An exposed β-strand edge poses a double chemical problem for a binder. Its backbone amides and carbonyls need partners in the right register, while the side chains around it mix hydrocarbon that favours burial with charges that are costly to strip of water. Such an edge, flanked by loops and helices, formed the site on the PqqD family peptide modification chaperone from Terriglobus albidus, addressed here with a 68-residue minibinder. All structures and effects on binding were computed, and none was measured in an experiment.

Target sequence: MFSAEGGSMSSDSMSPDSMSPDSMTPDSIPQMTPGYRLHPTQDVVLIPEGVLELSGPSRDILLEVDGRRTVREIVHNLAAKYEGADENEMLDDVVALLGRLAERGVLQG

Starting binder: GPLTERERWERYYRMSEEFDKYPEAILAELRKIARARYGEEKLERYGMGILEFTYEDFLEALKKVKAQ

Predicted starting complex, target first:
């Protein structure tokens, strides 16, 4: 588990009506929303609502997003980089992370 | 209330400009806000995740940066 319990200021409300058509699944093909980017020198993404600071793993995951590969493919490649990674648990964590970014408008797919 | 599109653009542009000027300092002040809010132990357990700060947190951080 790579989620930081105390690191999120977002409302935890995940209502079915606020889940957009871009809900993330392992077969989604995520893409950065045009105009959004990782800051060139800091591990942050800026949005009108504020600042999203990414942990090292979250930055690495976002850097793999290319609008061409599915989440499953991205996770498979990332898991090869981590000794002893449980690919299925990693997939769940990455889907959740990318879903949070999509809810904030950073990703689409 | 909800932001207009103009207000959203203005916030984004301001944050982008200030982060370009003080990238390390603003983030350092934001991290101090997070430590005060959540404590060191929870931040040390921060892993695959996103630490979210509001625009108001950004303004507080920026104020401290410019007071230095």

In the starting model, the binder's short strand paired with the target strand at Val51 and Glu53. Binder Ile50 lay among target Leu52, Leu54, Leu97 and Leu101, and binder Glu52 formed salt bridges with target Arg100 and Arg104. The binder's first helix ran across target Gly35, Leu46 and Pro48, and its second covered Gln42, Val44 and the strand. This design was the initial running best.

The first mutant combined F19L and L51V, and predicted affinity was essentially unchanged. In the first helix, Phe19 had rested against target Leu46 and Val51; leucine kept Leu46 and reached His39 instead of Val51. Binder position 51 retained its main-chain hydrogen bond to target Glu53, an interaction that requires no particular side chain. The swaps might have been individually neutral or might have offset each other, and neither was retained.

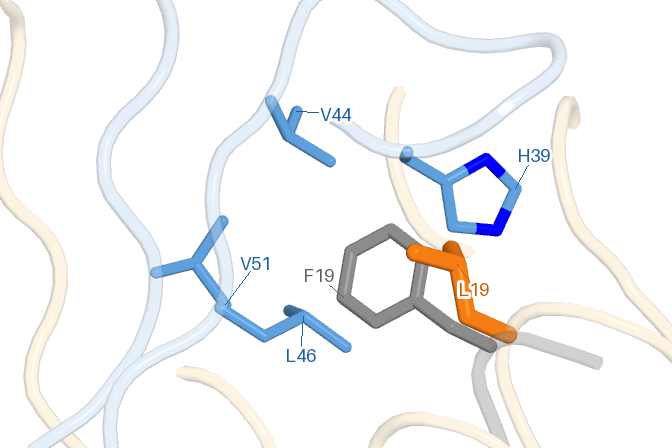
F19L beside target His39, Val44, Leu46 and Val51, with the old side chain in gray, the new one in orange and target residues in blue. Each close-up shows one of several predicted models, with close polar atoms joined by dashes; the text counts only contacts that most of the models share.

Y38F, in the second helix, also left predicted affinity about level. The tyrosine had touched target Gly6, near the amino terminus, whereas phenylalanine found no lasting partner. That peripheral contact apparently contributed little, and the starting design remained the running best.

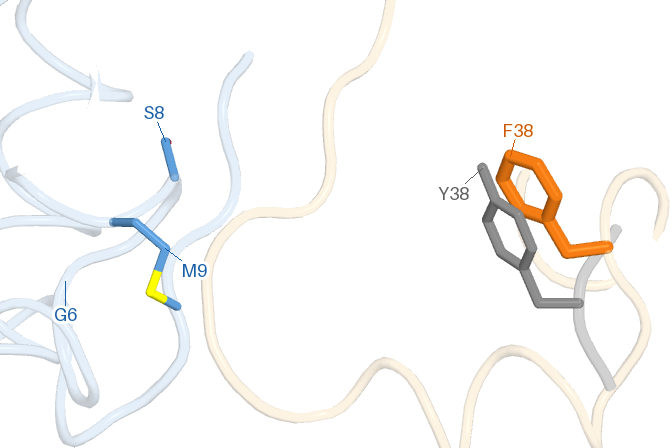
Y38F with target Gly6, Ser8 and Met9.

With K42F, predicted affinity rose. Neither lysine nor phenylalanine at this binder loop position engaged the target consistently, so direct contact did not explain the gain. Elsewhere, binder Arg11 met target Pro48, Tyr12 met Tyr36, and Phe19 left Val51 and gained Gln42. Replacing a flexible cation with an aromatic ring may have altered how the binder's helices settled. This mutant became the running best.

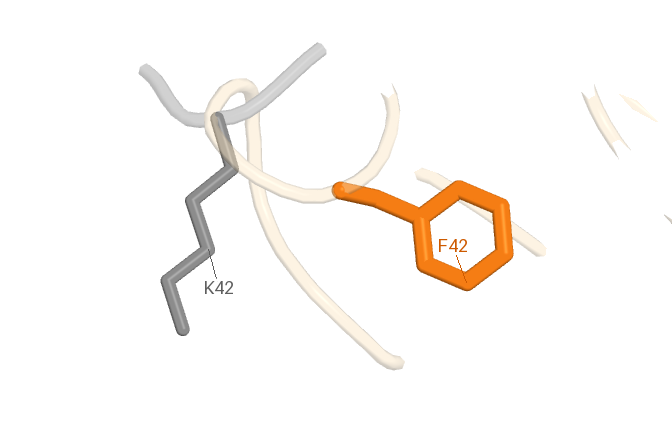
K42F, with the old binder superposed on the new pose and no target residue near enough to draw.

When G49N and E52W were introduced together, predicted affinity fell sharply. Binder Gly49, in the loop entering the strand, had hydrogen-bonded through its backbone to target Ser55; asparagine only grazed that region. Tryptophan kept the contact of Glu52 with target Leu52 and lay against Glu49 and Arg104, but could not replace the salt bridges to Arg100 and Arg104. Either the loss of glycine's conformational freedom or the loss of charge pairing could have been responsible.

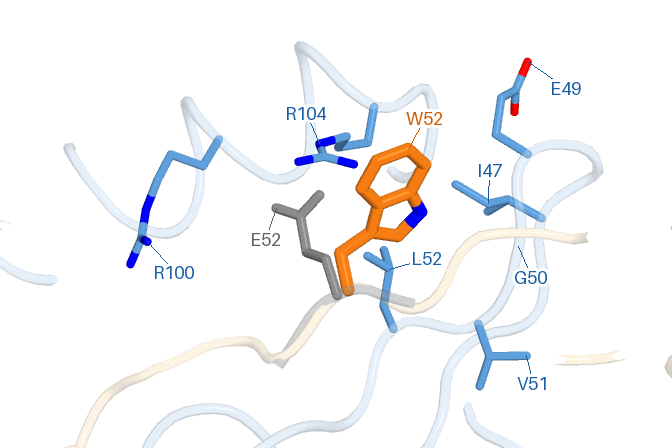
E52W among target Glu49, Leu52, Arg100 and Arg104.

The next mutant carried L43S and F53Y, and its predicted affinity was higher. Binder loop position 43 stayed clear of the interface with either residue. On the strand, tyrosine preserved the backbone pairing and side-chain contact that phenylalanine had made with target Val51, while also lying against target Glu53 and hydrogen-bonding to it. A phenolic hydroxyl is a good donor to a carboxylate, which made this the likelier source of the gain, although the serine could not be excluded. Both swaps joined Phe42 in the running best.

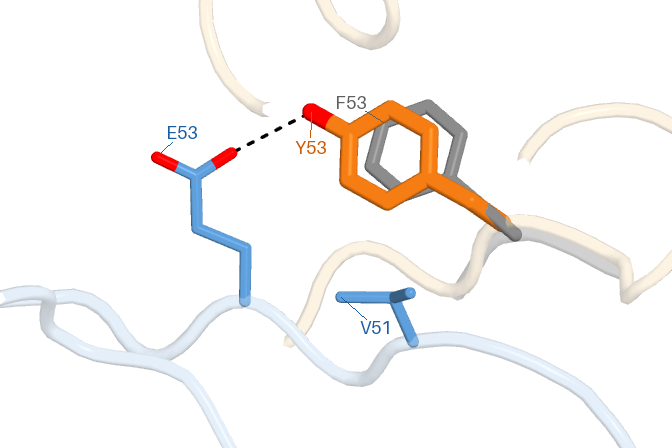
F53Y next to target Val51 and Glu53.

Predicted affinity fell with M15S. From the first helix, methionine had stretched across target Ile47, Pro48 and Gly50, the turn preceding the paired strand. Serine made only a glancing approach to Leu46, and binder Arg11 lost its hydrogen bond to the Pro48 backbone. A short polar side chain was probably unable to cover this largely nonpolar turn.

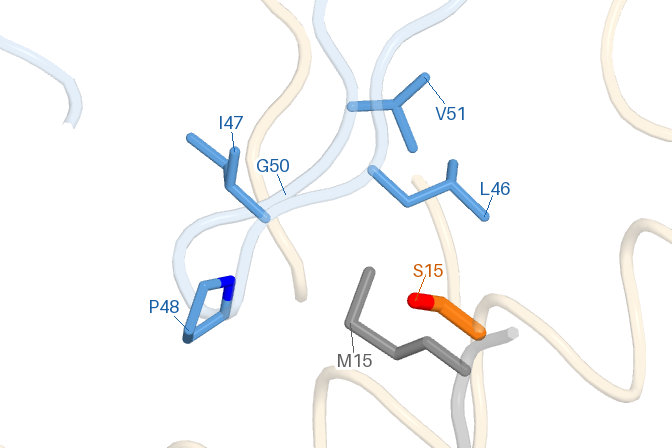
M15S near target Leu46, Ile47, Pro48 and Gly50.

L27W brought a large fall in predicted affinity. Leu27, in the second helix, had fitted against target Gln42, Val44 and Glu53. Tryptophan kept the latter pair, reached Val51 and hydrogen-bonded to Gln42, yet binder Tyr12 lost its hydrogen bond to target Gly35 and its contact with Ile47. The bulky indole may have shifted the binder's seating at a cost that outweighed its local gains.

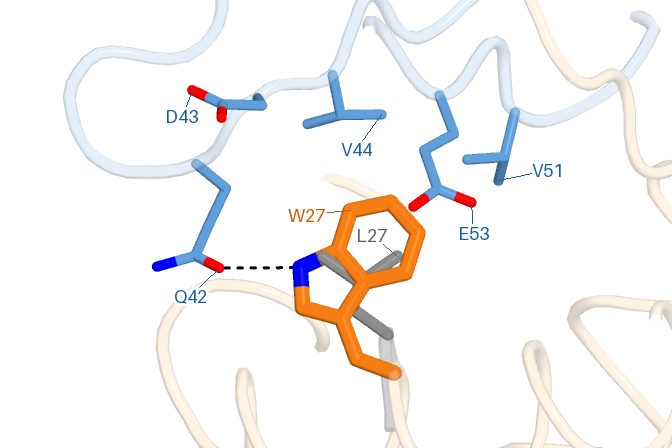
L27W with target Gln42, Val44, Val51 and Glu53.

For the mutant bearing P23Y and L51N, predicted affinity was much lower. Pro23, in the second helix, had only skimmed target His39, Thr41 and Gln42. Tyrosine settled against Gln42 and Val44, and binder Phe19 lost those same residues, suggesting competition between the rings. Asn51 maintained the backbone bond to target Glu53, although asparagine generally favours strands less than leucine does. The two effects could not be separated.

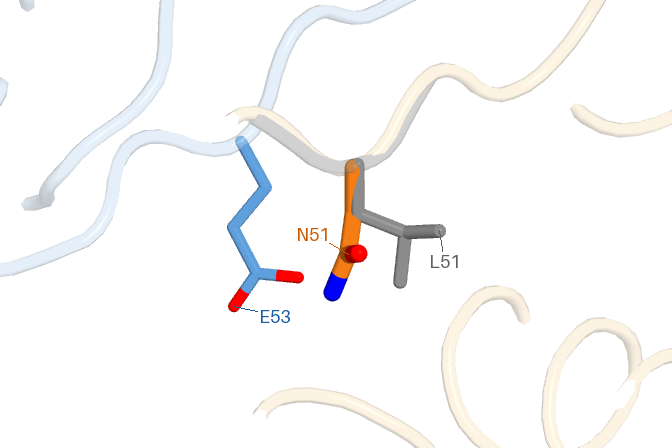
L51N alongside target Glu53.

Pairing F42L with L51I lowered predicted affinity. Binder position 42 remained away from the target, and isoleucine held the same backbone bond to target Glu53, so local contacts offered no explanation. Binder Arg11 did lose its hold on target Pro48, and Trp9 on Gly35. This was compatible with an indirect role for Phe42, but the isoleucine might equally have been responsible.

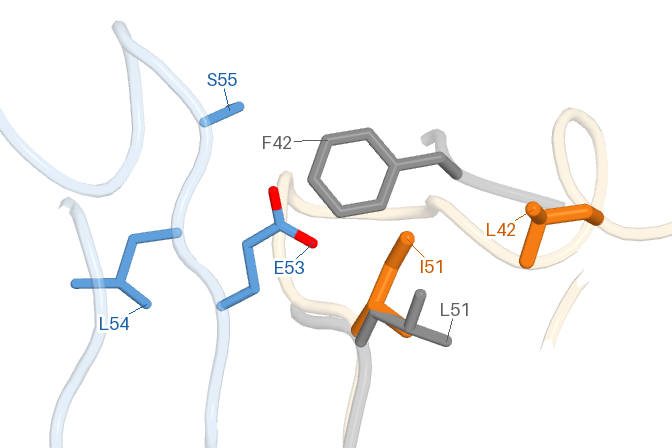
L51I and F42L, with target Glu53, Leu54 and Ser55.

Predicted affinity also dropped after E24G. Glutamate and glycine alike had only a marginal contact with target Gln42, leaving little to lose directly. Glycine is a poor helix former and may have loosened the binder's second helix. The first helix again lost contacts, here with target Gly35, Tyr36 and the Pro48 backbone, but similar losses accompanied unrelated swaps and were weak evidence of a specific mechanism.

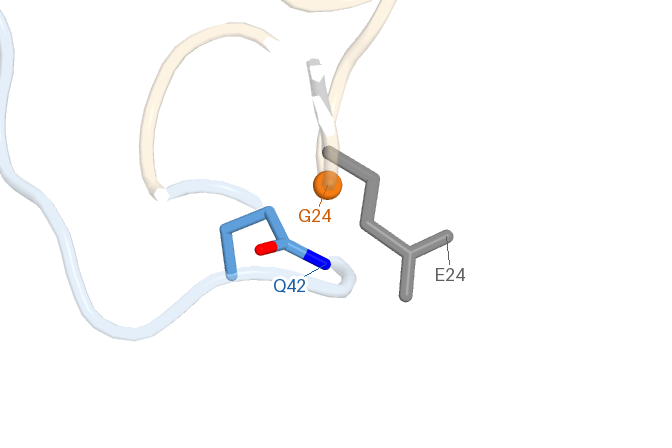
E24G near target Gln42.

Y12F together with S43I gave a lower predicted affinity. Binder Tyr12 had lain among target Tyr36, Leu46, Ile47 and Pro48 while hydrogen-bonding to the backbone of Gly35. Phenylalanine preserved the ring contacts with those neighbours but lost Gly35 altogether. Ile43, like serine, had no persistent partner on the target. The missing hydroxyl was the more visible cause, though this mutant alone could not establish it.

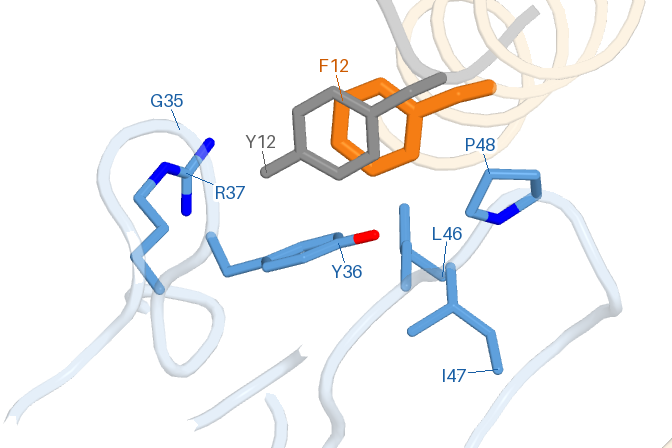
Y12F amid target Gly35, Tyr36, Leu46, Ile47 and Pro48.

On making Y53L in the binder strand, predicted affinity fell steeply. Leucine retained the main-chain pairing with target Val51 but gave up the tyrosine's side-chain contacts with Val51 and Glu53, including the hydrogen bond to the latter. Backbone pairing thus seemed insufficient here without a side chain that also lay across the target strand.

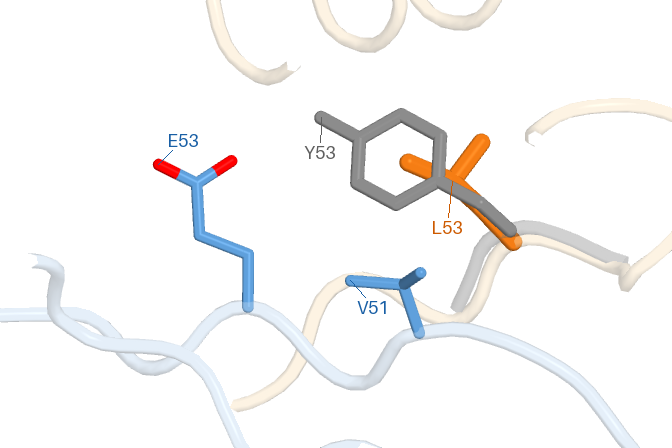
Y53L opposite target Val51 and Glu53.

The F58I mutant had a far lower predicted affinity. Both side chains, projecting from the third helix, touched target Val51, so the partner at this position was unchanged. A smaller, β-branched residue may have covered the valine less completely or supported the binder's own core less well. Binder Arg11 and Tyr12 also lost contact with target Pro48 and Gly35, respectively.

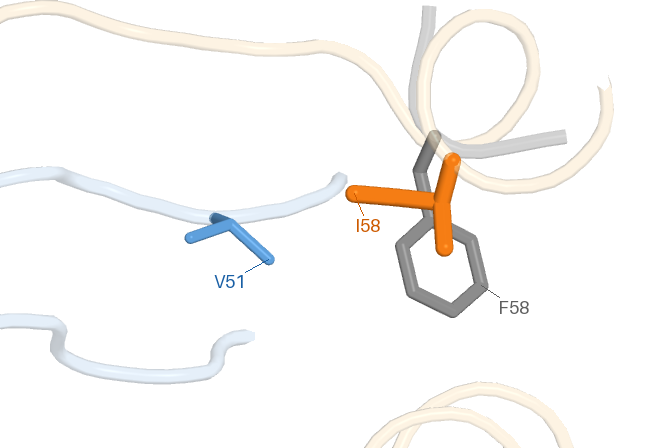
F58I against target Val51.

Y12F was then made alone, and predicted affinity was lower than that of the running best. The ring still met target Tyr36, Leu46 and Ile47, but the hydrogen bond to Gly35 disappeared, along with contact to Gly35 and Pro48. Removing the hydroxyl was therefore sufficient for a loss without S43I, presumably because it tethered the ring to the target loop.

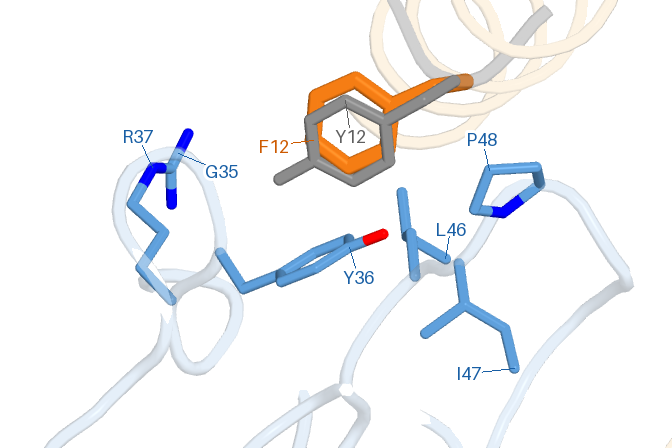
The single swap Y12F, with target Gly35, Tyr36, Leu46, Ile47 and Pro48.

With F19L as the only swap, predicted affinity fell markedly. In the running best, Phe19 spanned target His39, Gln42, Val44 and Leu46, whereas leucine reached only His39 and Leu46. The same swap had been tolerated in the first mutant, but it was then accompanied by L51V, and the ring it replaced had not yet engaged Gln42 or Val44. The value of the phenylalanine therefore appeared to depend on the surrounding design.

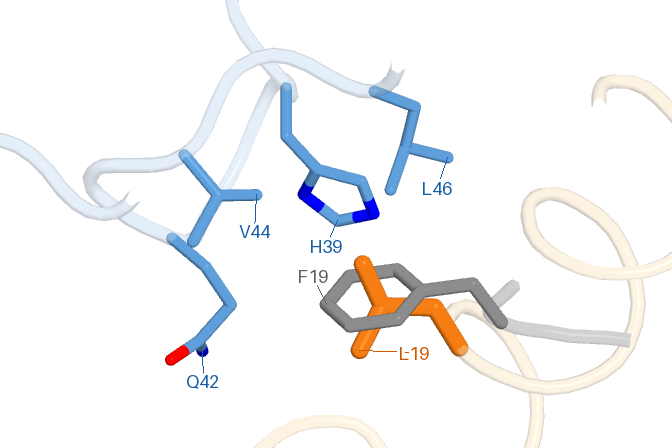
F19L facing target His39, Gln42, Val44 and Leu46.

Predicted affinity declined with Y53D. Aspartate kept the backbone pairing and still touched target Val51 and Glu53, but it replaced a hydrogen-bond donor with a negative charge close to that glutamate, which would be expected to repel it. Binder Glu52 also lost its salt bridge to target Arg100, and Met48 withdrew from Ile61 and Asp93. The penalty was smaller than for leucine, perhaps because some side-chain contact with the strand survived.

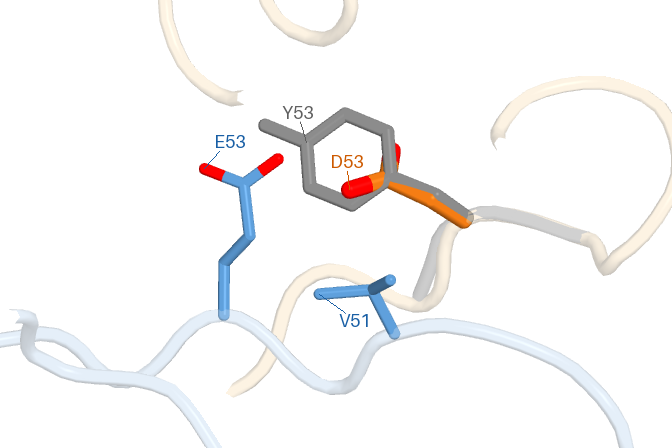
Y53D beside target Val51 and Glu53.

L27Y led to a lower predicted affinity. Tyrosine retained the leucine's contacts with target Gln42, Val44 and Glu53 and added a hydrogen bond to Glu53, while binder Arg11 lost Pro48 and Trp9 lost Gly35. As with tryptophan, a new hydrogen bond did not compensate, and the milder penalty for the smaller ring was consistent with limited room at this position.

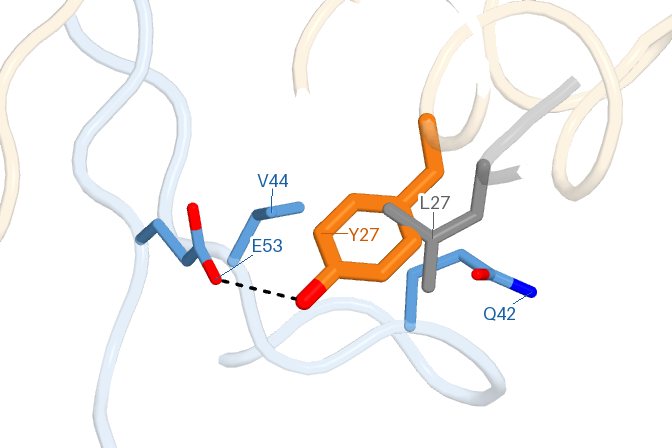
L27Y with target Gln42, Val44 and Glu53.

The best design overall was the fifth mutant, which carried K42F, L43S and F53Y and had a higher predicted affinity than the start, with a confidently modelled interface.

Final binder: GPLTERERWERYYRMSEEFDKYPEAILAELRKIARARYGEEFSERYGMGILEYTYEDFLEALKKVKAQ

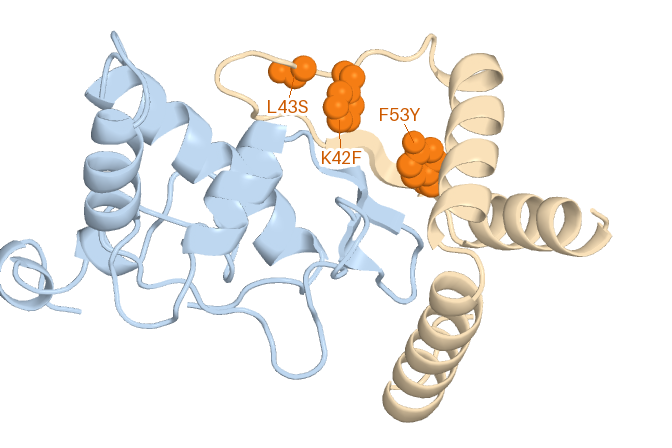
The final complex, with the target in pale blue, the binder in pale orange and side chains that differ from the start as orange spheres.

Taken together, the predictions favoured a binder that paired its backbone with target Val51 and Glu53 and covered the surrounding surface closely. Along the strand, this meant Tyr53 to lie over Val51 and hydrogen-bond to Glu53, with Phe58 supporting it from the third helix. Gly49 at target Ser55 and an acidic Glu52 at the arginines were best retained, although they were only tested together. Ile50 and Met48 occupied the target's helical face but were never varied. In the binder helices, the models preferred Tyr12 with its hydroxyl on the Gly35 backbone, a long nonpolar Met15 over the Pro48 turn, an aromatic Phe19 across Val44 and Leu46, and a compact Leu27. Phe42 was favoured despite lying outside the interface.

The predictions argued against aromatic bulk at binder position 27, leucine or a negative charge at 53, glycine at helical position 24, and smaller side chains at 12, 15, 19 and 58. An added hydrogen bond was not enough in itself, and accompanied a higher predicted affinity where the existing fit was also preserved.